The starting design is a 117-residue nanobody modelled against a largely helical site on phosphoribosyl-ATP pyrophosphatase from Pseudomonadota.

Target: MSKNQLTLEELFALIQDKIARKEKNSYSYELAKEGVEKISRKIGEEALEVIIATFINDKKSSKKTRSDLIGEVCDLFYHSLVLLASQKIELSEIFLEFEKRNKKKK

Starting nanobody: QVQLQESGGGLVQPGGSLRLSCAASGFTISDYNLRWYRQAPGEEREFVAFIKRRTGRTNYADSVKGRFTISRDNGKNTLYLQMNSLKPEDTAVYFCVAQDLMFPNSWGQGTQVTVSS

The predicted pose of the binder on its target:
């Protein structure tokens, strides 16, 4: 894999590994250990942060507001991946669902 | 190298106030989620307060709400915990933590707070 770009698949694998190894001082592991209620609260918090950052960037766009918005979207993706890992759902199951929708299967 | 150093601990009477500082070096404090934890003798570490990177949104443990305030001074690259109305139950070693989603969290060495007559 290229060291110039981390993919969502690689990030998910990293999160899964940290949880499986019970890595000390790992945010991913600690969050997964705390359970679905805490993970779900973080997802809601990050979704709200994305909304706020979006309005700020849309109203007065700058290098900083763009960077802040990108950061909040990354946080939302990250926590969604922790949720999937905690529920033993593989990322391939997500892509299969997108593929089914793209083919317009019902 | 990321380093955190707490200071400001000490002995204080019940009802008193104390302000803890956590000086950061090797990184910009506003780029990280920051937390205070505490650990009393024989107990597990307990969450105290949280401040969100960049936005500065805060959250507190129920046991300290209304009495403790987390804040940061980006110019001094320092995190603070203002502790008011201190109780004997607040006696603990207090740690600051910089949270990174991708790498292990960074912990300070801790500062002792003792609330006693």
């Amino acid at each position: 894999m290229s060291k110039n770009q981390l993919t969502l698949e690689e990030l998910f694998a990293l999160i899964q590994d940290k949880i499986a190894r019970k890595e000390k001082n790992s945010y991913s592991y600690e969050l997964a250990k705390e359970g679905v209620e805490k993970i779900s609260r973080k997802i809601g918090e990050e979704a709200l942060e994305v909304i706020i950052a979006t309005f700020i960037n849309d109203k007065k766009s700058s290098k900083k507001t763009r960077s802040d918005l990108i950061g909040e979207v990354c946080d939302l993706f990250y926590h969604s991946l922790v949720l999937l890992a905690s529920q033993k759902i593989e990322l391939s199951e997500i892509f299969l669902e997108f593929e089914k929708r793209n083919k317009k299967k019902k | 190298q990321v380093q955190l150093q707490e200071s400001g601990g000490g002995l204080v009477q019940p009802g008193g106030s104390l302000r803890l500082s956590c000086a950061a070096s090797g990184f910009t404090i506003s780029d990280y989620n920051l937390r205070w934890y505490r650990q009393a003798p024989g107990e597990e570490r307990e969450f105290v307060a949280f401040i969100k990177r960049r936005t500065g949104r805060t959250n507190y443990a129920d046991s300290v709400k209304g009495r403790f305030t987390i804040s940061r001074d980006n110019g001094k690259n320092t995190l603070y915990l203002q502790m008011n109305s201190l109780k004997p139950e607040d006696t603990a070693v207090y740690f600051c933590v910089a949270q990174d989603l991708m790498f292990p969290n960074s912990w300070g060495q801790g500062t002792q707070v003792t609330v006693s007559s």

Numbering is sequential along each chain, with no antibody scheme. The binder's CDR2 faces acidic target residues: K52 pairs with E46, E72 and D75, R53 with D75, R54 with D68, and R57 with E49. In CDR3, Q99 and L101 lie against target Y27, L101 also meets D75 and Y78, and M102 rests on L11. Binder N105 and framework W107 hydrogen-bond to target N25. All structures and binding effects here are computed, not measured, and may be mistaken.

Trial 1 is Q99S, whose predicted target engagement is comparable to that of the start, our first working design. The shorter CDR3 side chain no longer reaches target Y27, while binder N105 settles against target N25. The glutamine's contact seems dispensable, but the substitution is not kept.

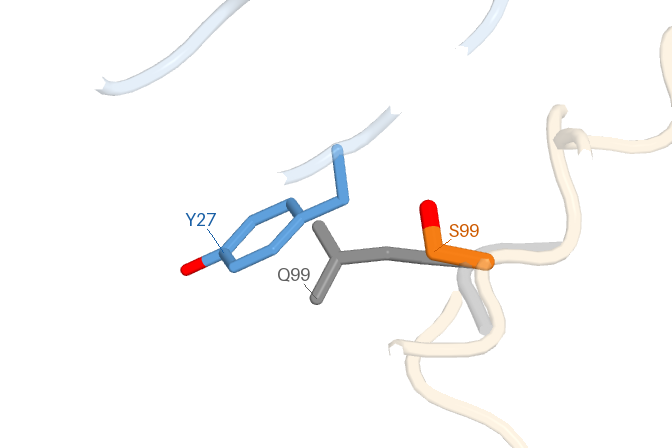
Q99S near target Y27, with the old side chain gray, the new one orange and target residues blue. These views use one predicted model apiece and draw its polar contacts as dashes; the text follows the consensus of the predictions, so the two can differ.

In trial 2, L101G leaves the binder's modelled hold about as it was. Leucine touches target Y27, D75 and Y78, whereas glycine only skims Y27, S28 and Y78. Hydrophobic bulk here apparently adds little, and the working design stands.

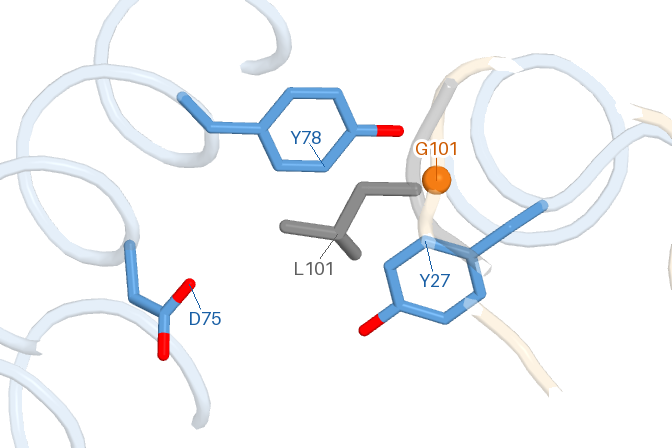
L101G with target Y27, D75 and Y78.

Trial 3, R54S, is expected to leave affinity roughly intact. The salt bridge to target D68 goes, but serine hydrogen-bonds to E72, and binder T55 bonds to target E49. These may offset the loss. R54 stays.

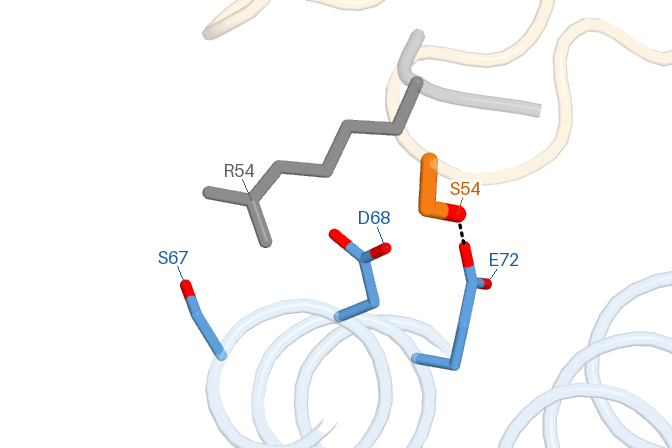
R54S with target S67, D68 and E72.

Trial 4 combines K52N and R57L, and predicted affinity is compromised. Both original CDR2 side chains form salt bridges, including the arginine's to target E49. The variant cannot be placed reliably, so its contacts are unknown. Removing positive charge opposite an acidic surface is a plausible cause, though neither substitution can be singled out. Both are dropped.

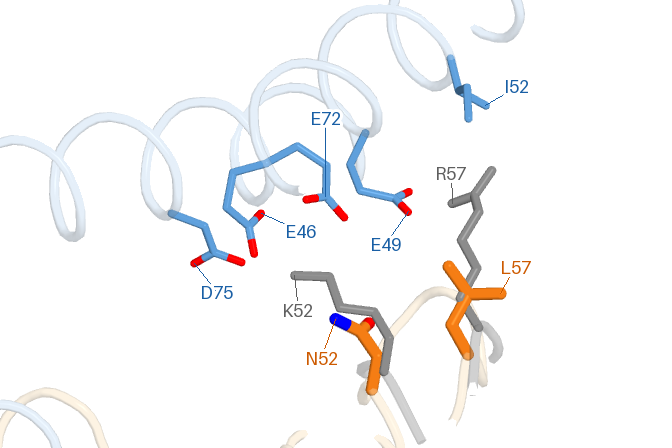
K52N and R57L with target E46, E49, E72 and D75.

For trial 5, T55G with N105F, the computed call is no real difference. Glycine gives up threonine's faint contact with target E49 and E72. Phenylalanine keeps the backbone hydrogen bond to target N25 and leans on N25 and Y27, while binder R57 pairs with target E45. The extra contacts bring no net gain, and neither change is kept.

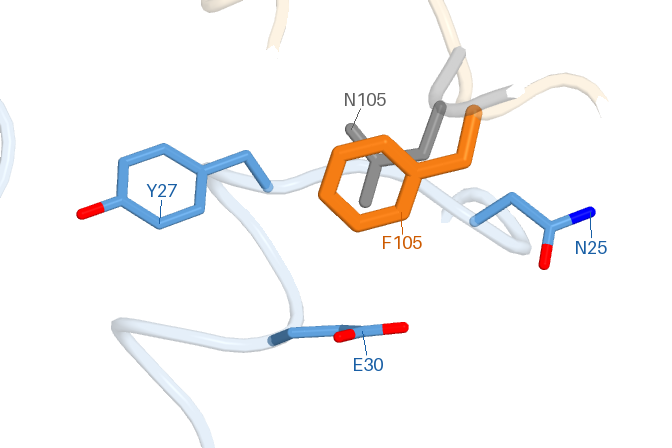
N105F with target N25, Y27 and E30.

When it comes to trial 6, S30R with K52R, predicted binding gets better. In CDR1, where serine has no lasting contact, R30 pairs with target D68, despite sitting near the positive K64. R52 bridges target E46, E49 and E72, and binder R54 moves from target D68 to G71, E72 and D75. The pair seems to cover the acidic surface more fully, though this trial cannot divide the credit. Both enter the working design.

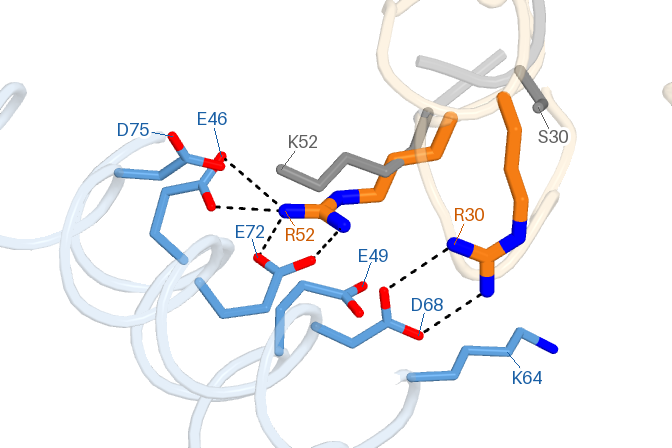
K52R and S30R with target E46, E49, K64, D68, E72 and D75.

Trial 7 is R53S, and predicted engagement is sharply reduced. In the working design, this CDR2 arginine lies against target D75 and pairs with it and E46. With serine, no dependable binding position emerges, which suggests R53 is an anchor. It stays.

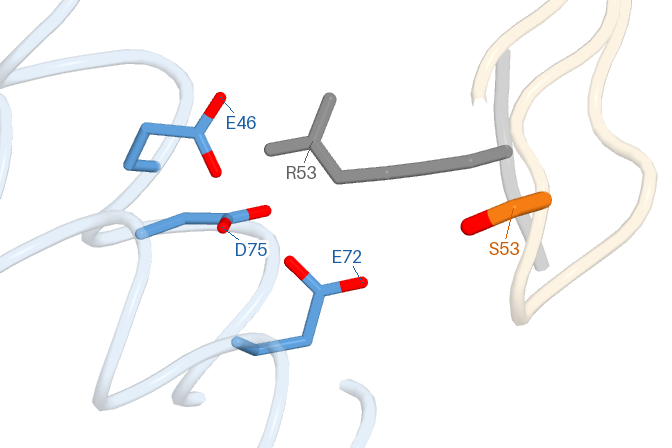
R53S with target E46, E72 and D75.

In trial 8, R53I leaves the modelled hold much looser. Isoleucine only grazes target E72 and D75, and CDR3 loses contacts with target D75, Y78 and H79. Hydrophobic bulk seems no replacement for a long, charged side chain among carboxylates, so R53 remains.

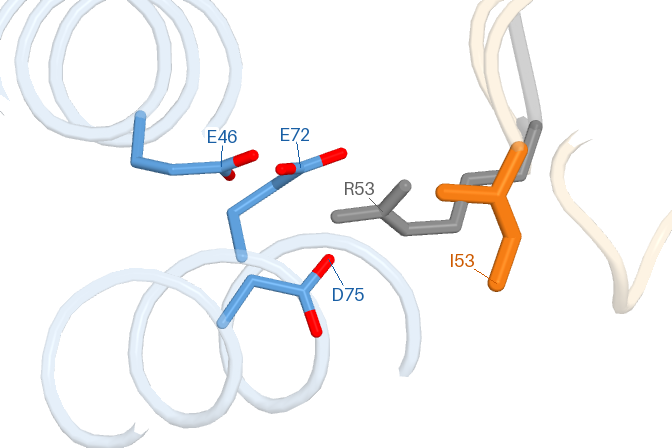
R53I with target E46, E72 and D75.

Trial 9, the reversion R52K, is expected to lower affinity. Lysine still bridges target E46 and E72, with D75 replacing E49, but binder R54 loses its contacts with target G71, E72 and D75. This isolates a benefit of R52, which is kept. Its broad guanidinium group may help organize the neighbouring side chains.

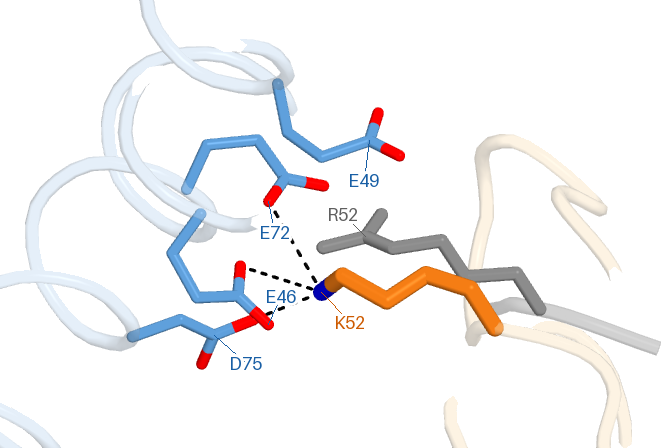
R52K with target E46, E49, E72 and D75.

Trial 10 is T55I, with predicted affinity essentially unaltered. Threonine brushes target E49, and isoleucine brushes I52, I56 and D68 instead. Neither appears to reach far enough to matter, so the working design is unchanged.

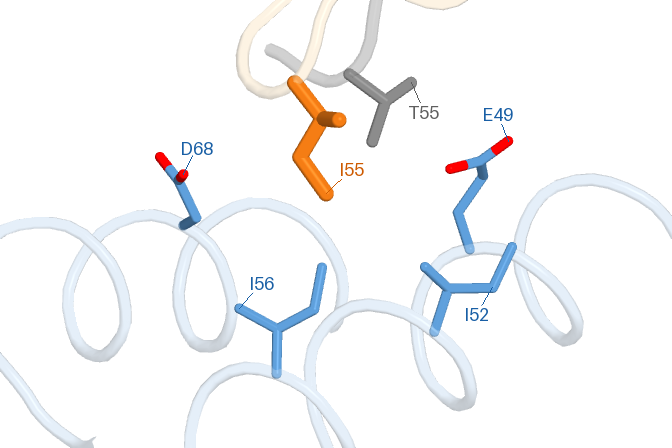
T55I with target E49, I52, I56 and D68.

For trial 11, M102I, the computed call is worse. Isoleucine keeps the contact with target L11 and the backbone hydrogen bond to K18, but loses Y78. The flexible, unbranched methionine probably fits this hydrophobic patch better, and it is retained.

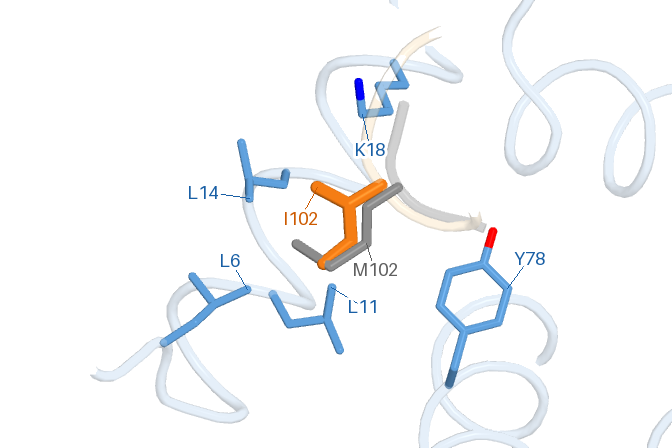
M102I with target L6, L11, L14, K18 and Y78.

With T55R in trial 12, predicted binding gets better. Where threonine hardly reaches target E49, arginine forms a salt bridge with it and lies against target I52. Length and positive charge together likely supply what glycine and isoleucine could not. R55 joins the working design.

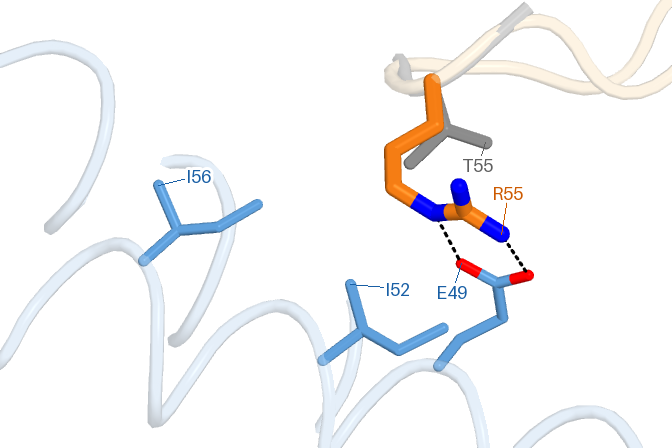
T55R with target E49, I52 and I56.

Trial 13 pairs R30D with M102L, and predicted engagement is reduced. Aspartate loses the salt bridge to target D68 and finds no regular partner. Leucine keeps the backbone bond to target K18 but loses L11 and Y78, while binder R54 lets go of target G71 and E72. Either substitution could be responsible, and neither is kept.

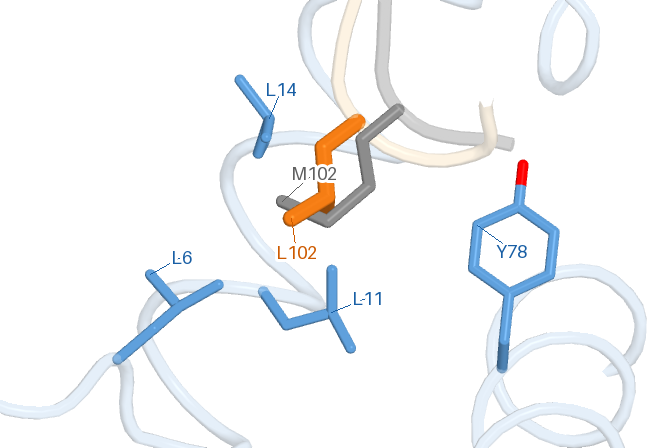
M102L with target L6, L11, L14 and Y78.

In trial 14, R30E with R52N leaves the modelled hold far looser. Glutamate gives up target D68 and only skirts K64. Asparagine has a marginal contact with target E49, where arginine pairs with E46, E49, E72 and D75. The pair is discarded, its combined loss of positive charge being the likely problem.

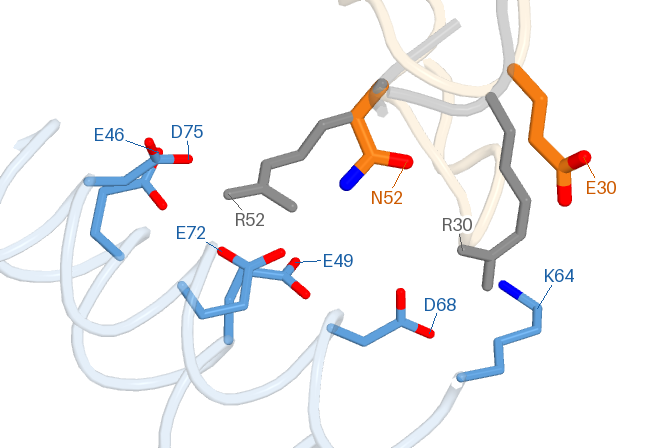
R52N and R30E with target E46, E49, K64, D68, E72 and D75.

Trial 15, R53H, is expected to lower affinity. Histidine hydrogen-bonds to target D75 in place of the salt bridge, and binder M102 slips off target Y78. The drop is milder than those seen with serine or isoleucine, perhaps because a polar link survives. Arginine stays.

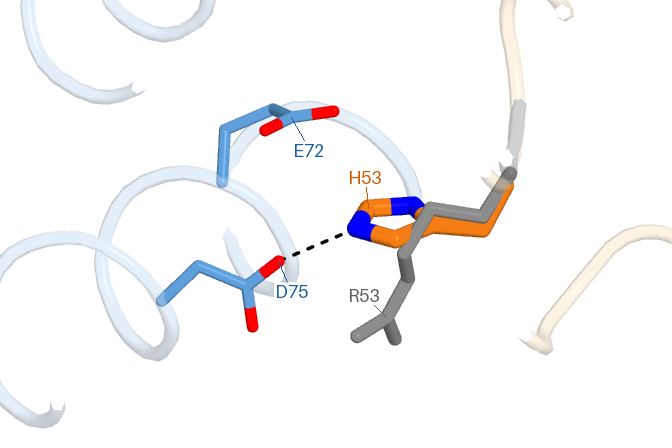
R53H with target E72 and D75.

Trial 16 combines R30D and M102E, and predicted affinity is badly compromised. The binder shifts, with D30 pairing with target K64 instead of D68. E102 leaves target L11 and hydrogen-bonds to S26, Y27 and S28. Since trial 13 shares R30D and falls less, glutamate seems a poorer fit than leucine at 102, despite its new bonds. Both changes are dropped.

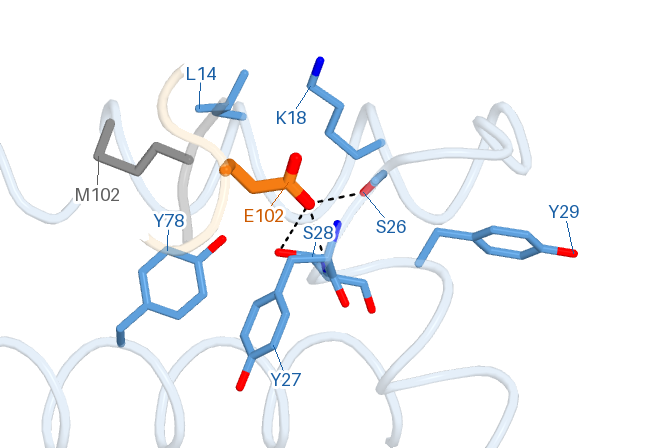
M102E with target K18, S26, Y27, S28 and Y78.

For trial 17, L101D, the computed call is better. Aspartate keeps the contact and backbone hydrogen bond with target Y78, but loses Y27 and H79 and sits near the like-charged D75. Binder M102 also loses target Y78. The contacts do not explain the gain, although the earlier glycine result agrees that leucine is dispensable. D101 is carried forward.

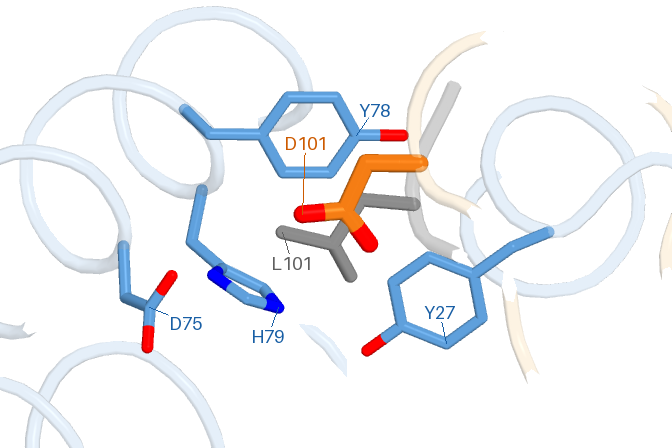
L101D with target Y27, D75, Y78 and H79.

When it comes to P104L in trial 18, predicted binding gets much worse. Leucine touches target N25 just as proline does, but backbone hydrogen bonds from binder M102 to target K18 and from binder N105 to target N25 are lost. Proline's ring probably holds CDR3 in shape for those bonds, so it stays.

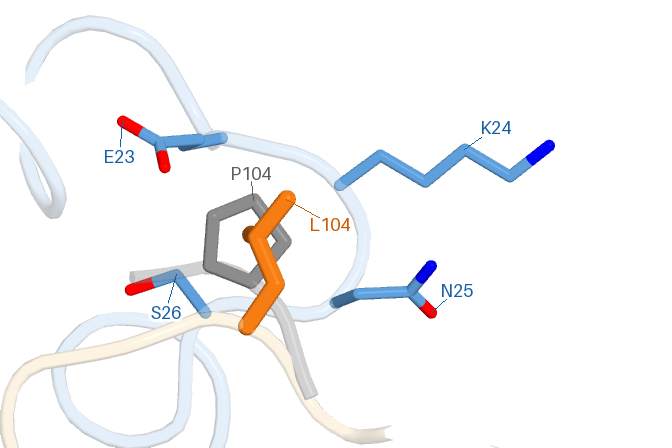
P104L with target E23, K24, N25 and S26.

Trial 19 is R54K, and predicted engagement is greatly reduced. Lysine touches only target D68, giving up G71 and the salt bridges to E72 and D75, so R54 is kept. Serine was tolerated here in the starting design, when R54 paired with D68. The arginine may have become important only with its move to E72 and D75.

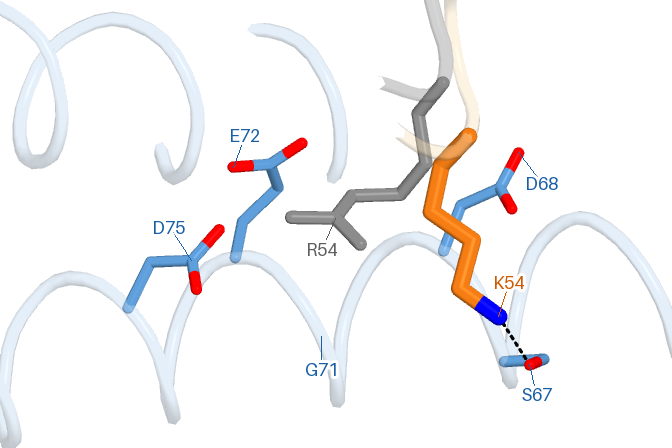
R54K with target S67, D68, G71, E72 and D75.

The best design overall comes from trial 17 and carries S30R, K52R, T55R and L101D. It is predicted to bind far better than the start, with a confidently modelled interface.

Final nanobody: QVQLQESGGGLVQPGGSLRLSCAASGFTIRDYNLRWYRQAPGEEREFVAFIRRRRGRTNYADSVKGRFTISRDNGKNTLYLQMNSLKPEDTAVYFCVAQDDMFPNSWGQGTQVTVSS

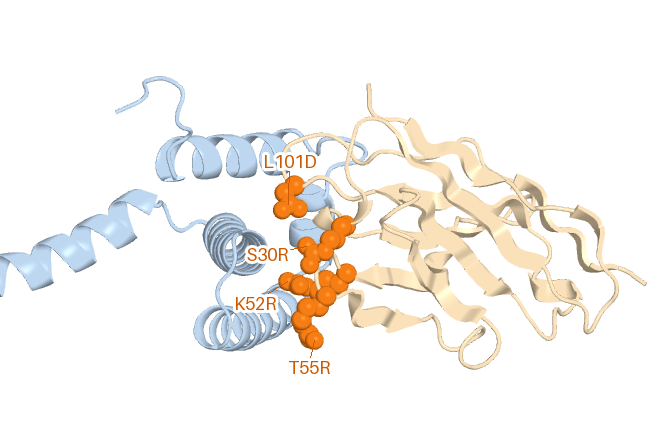
The final complex, with the target pale blue, the binder pale orange and side chains that differ from the start as orange spheres.

Against this target, the predictions favor a run of CDR2 arginines facing the acidic helices. Binder R52 spans target E46, E49, E72 and D75, R53 anchors on D75, R54 engages E72 and D75, and R55 reaches E49 and I52. Charge alone seems insufficient, since lysine falls short at 52 and, in the later design, at 54. Binder R30 adds a bridge to target D68, though its own contribution is never isolated.

In CDR3, the predictions favor methionine at 102 against target L11 and L14, and proline at 104, apparently to support the backbone bonds to target K18 and N25. Aspartate is preferred at 101 for unclear reasons, while 99 and 105 look more tolerant. The changes to avoid are short or uncharged side chains at 52 and 53, branched or acidic ones at 102, loss of the proline and, less certainly, an acidic residue at 30.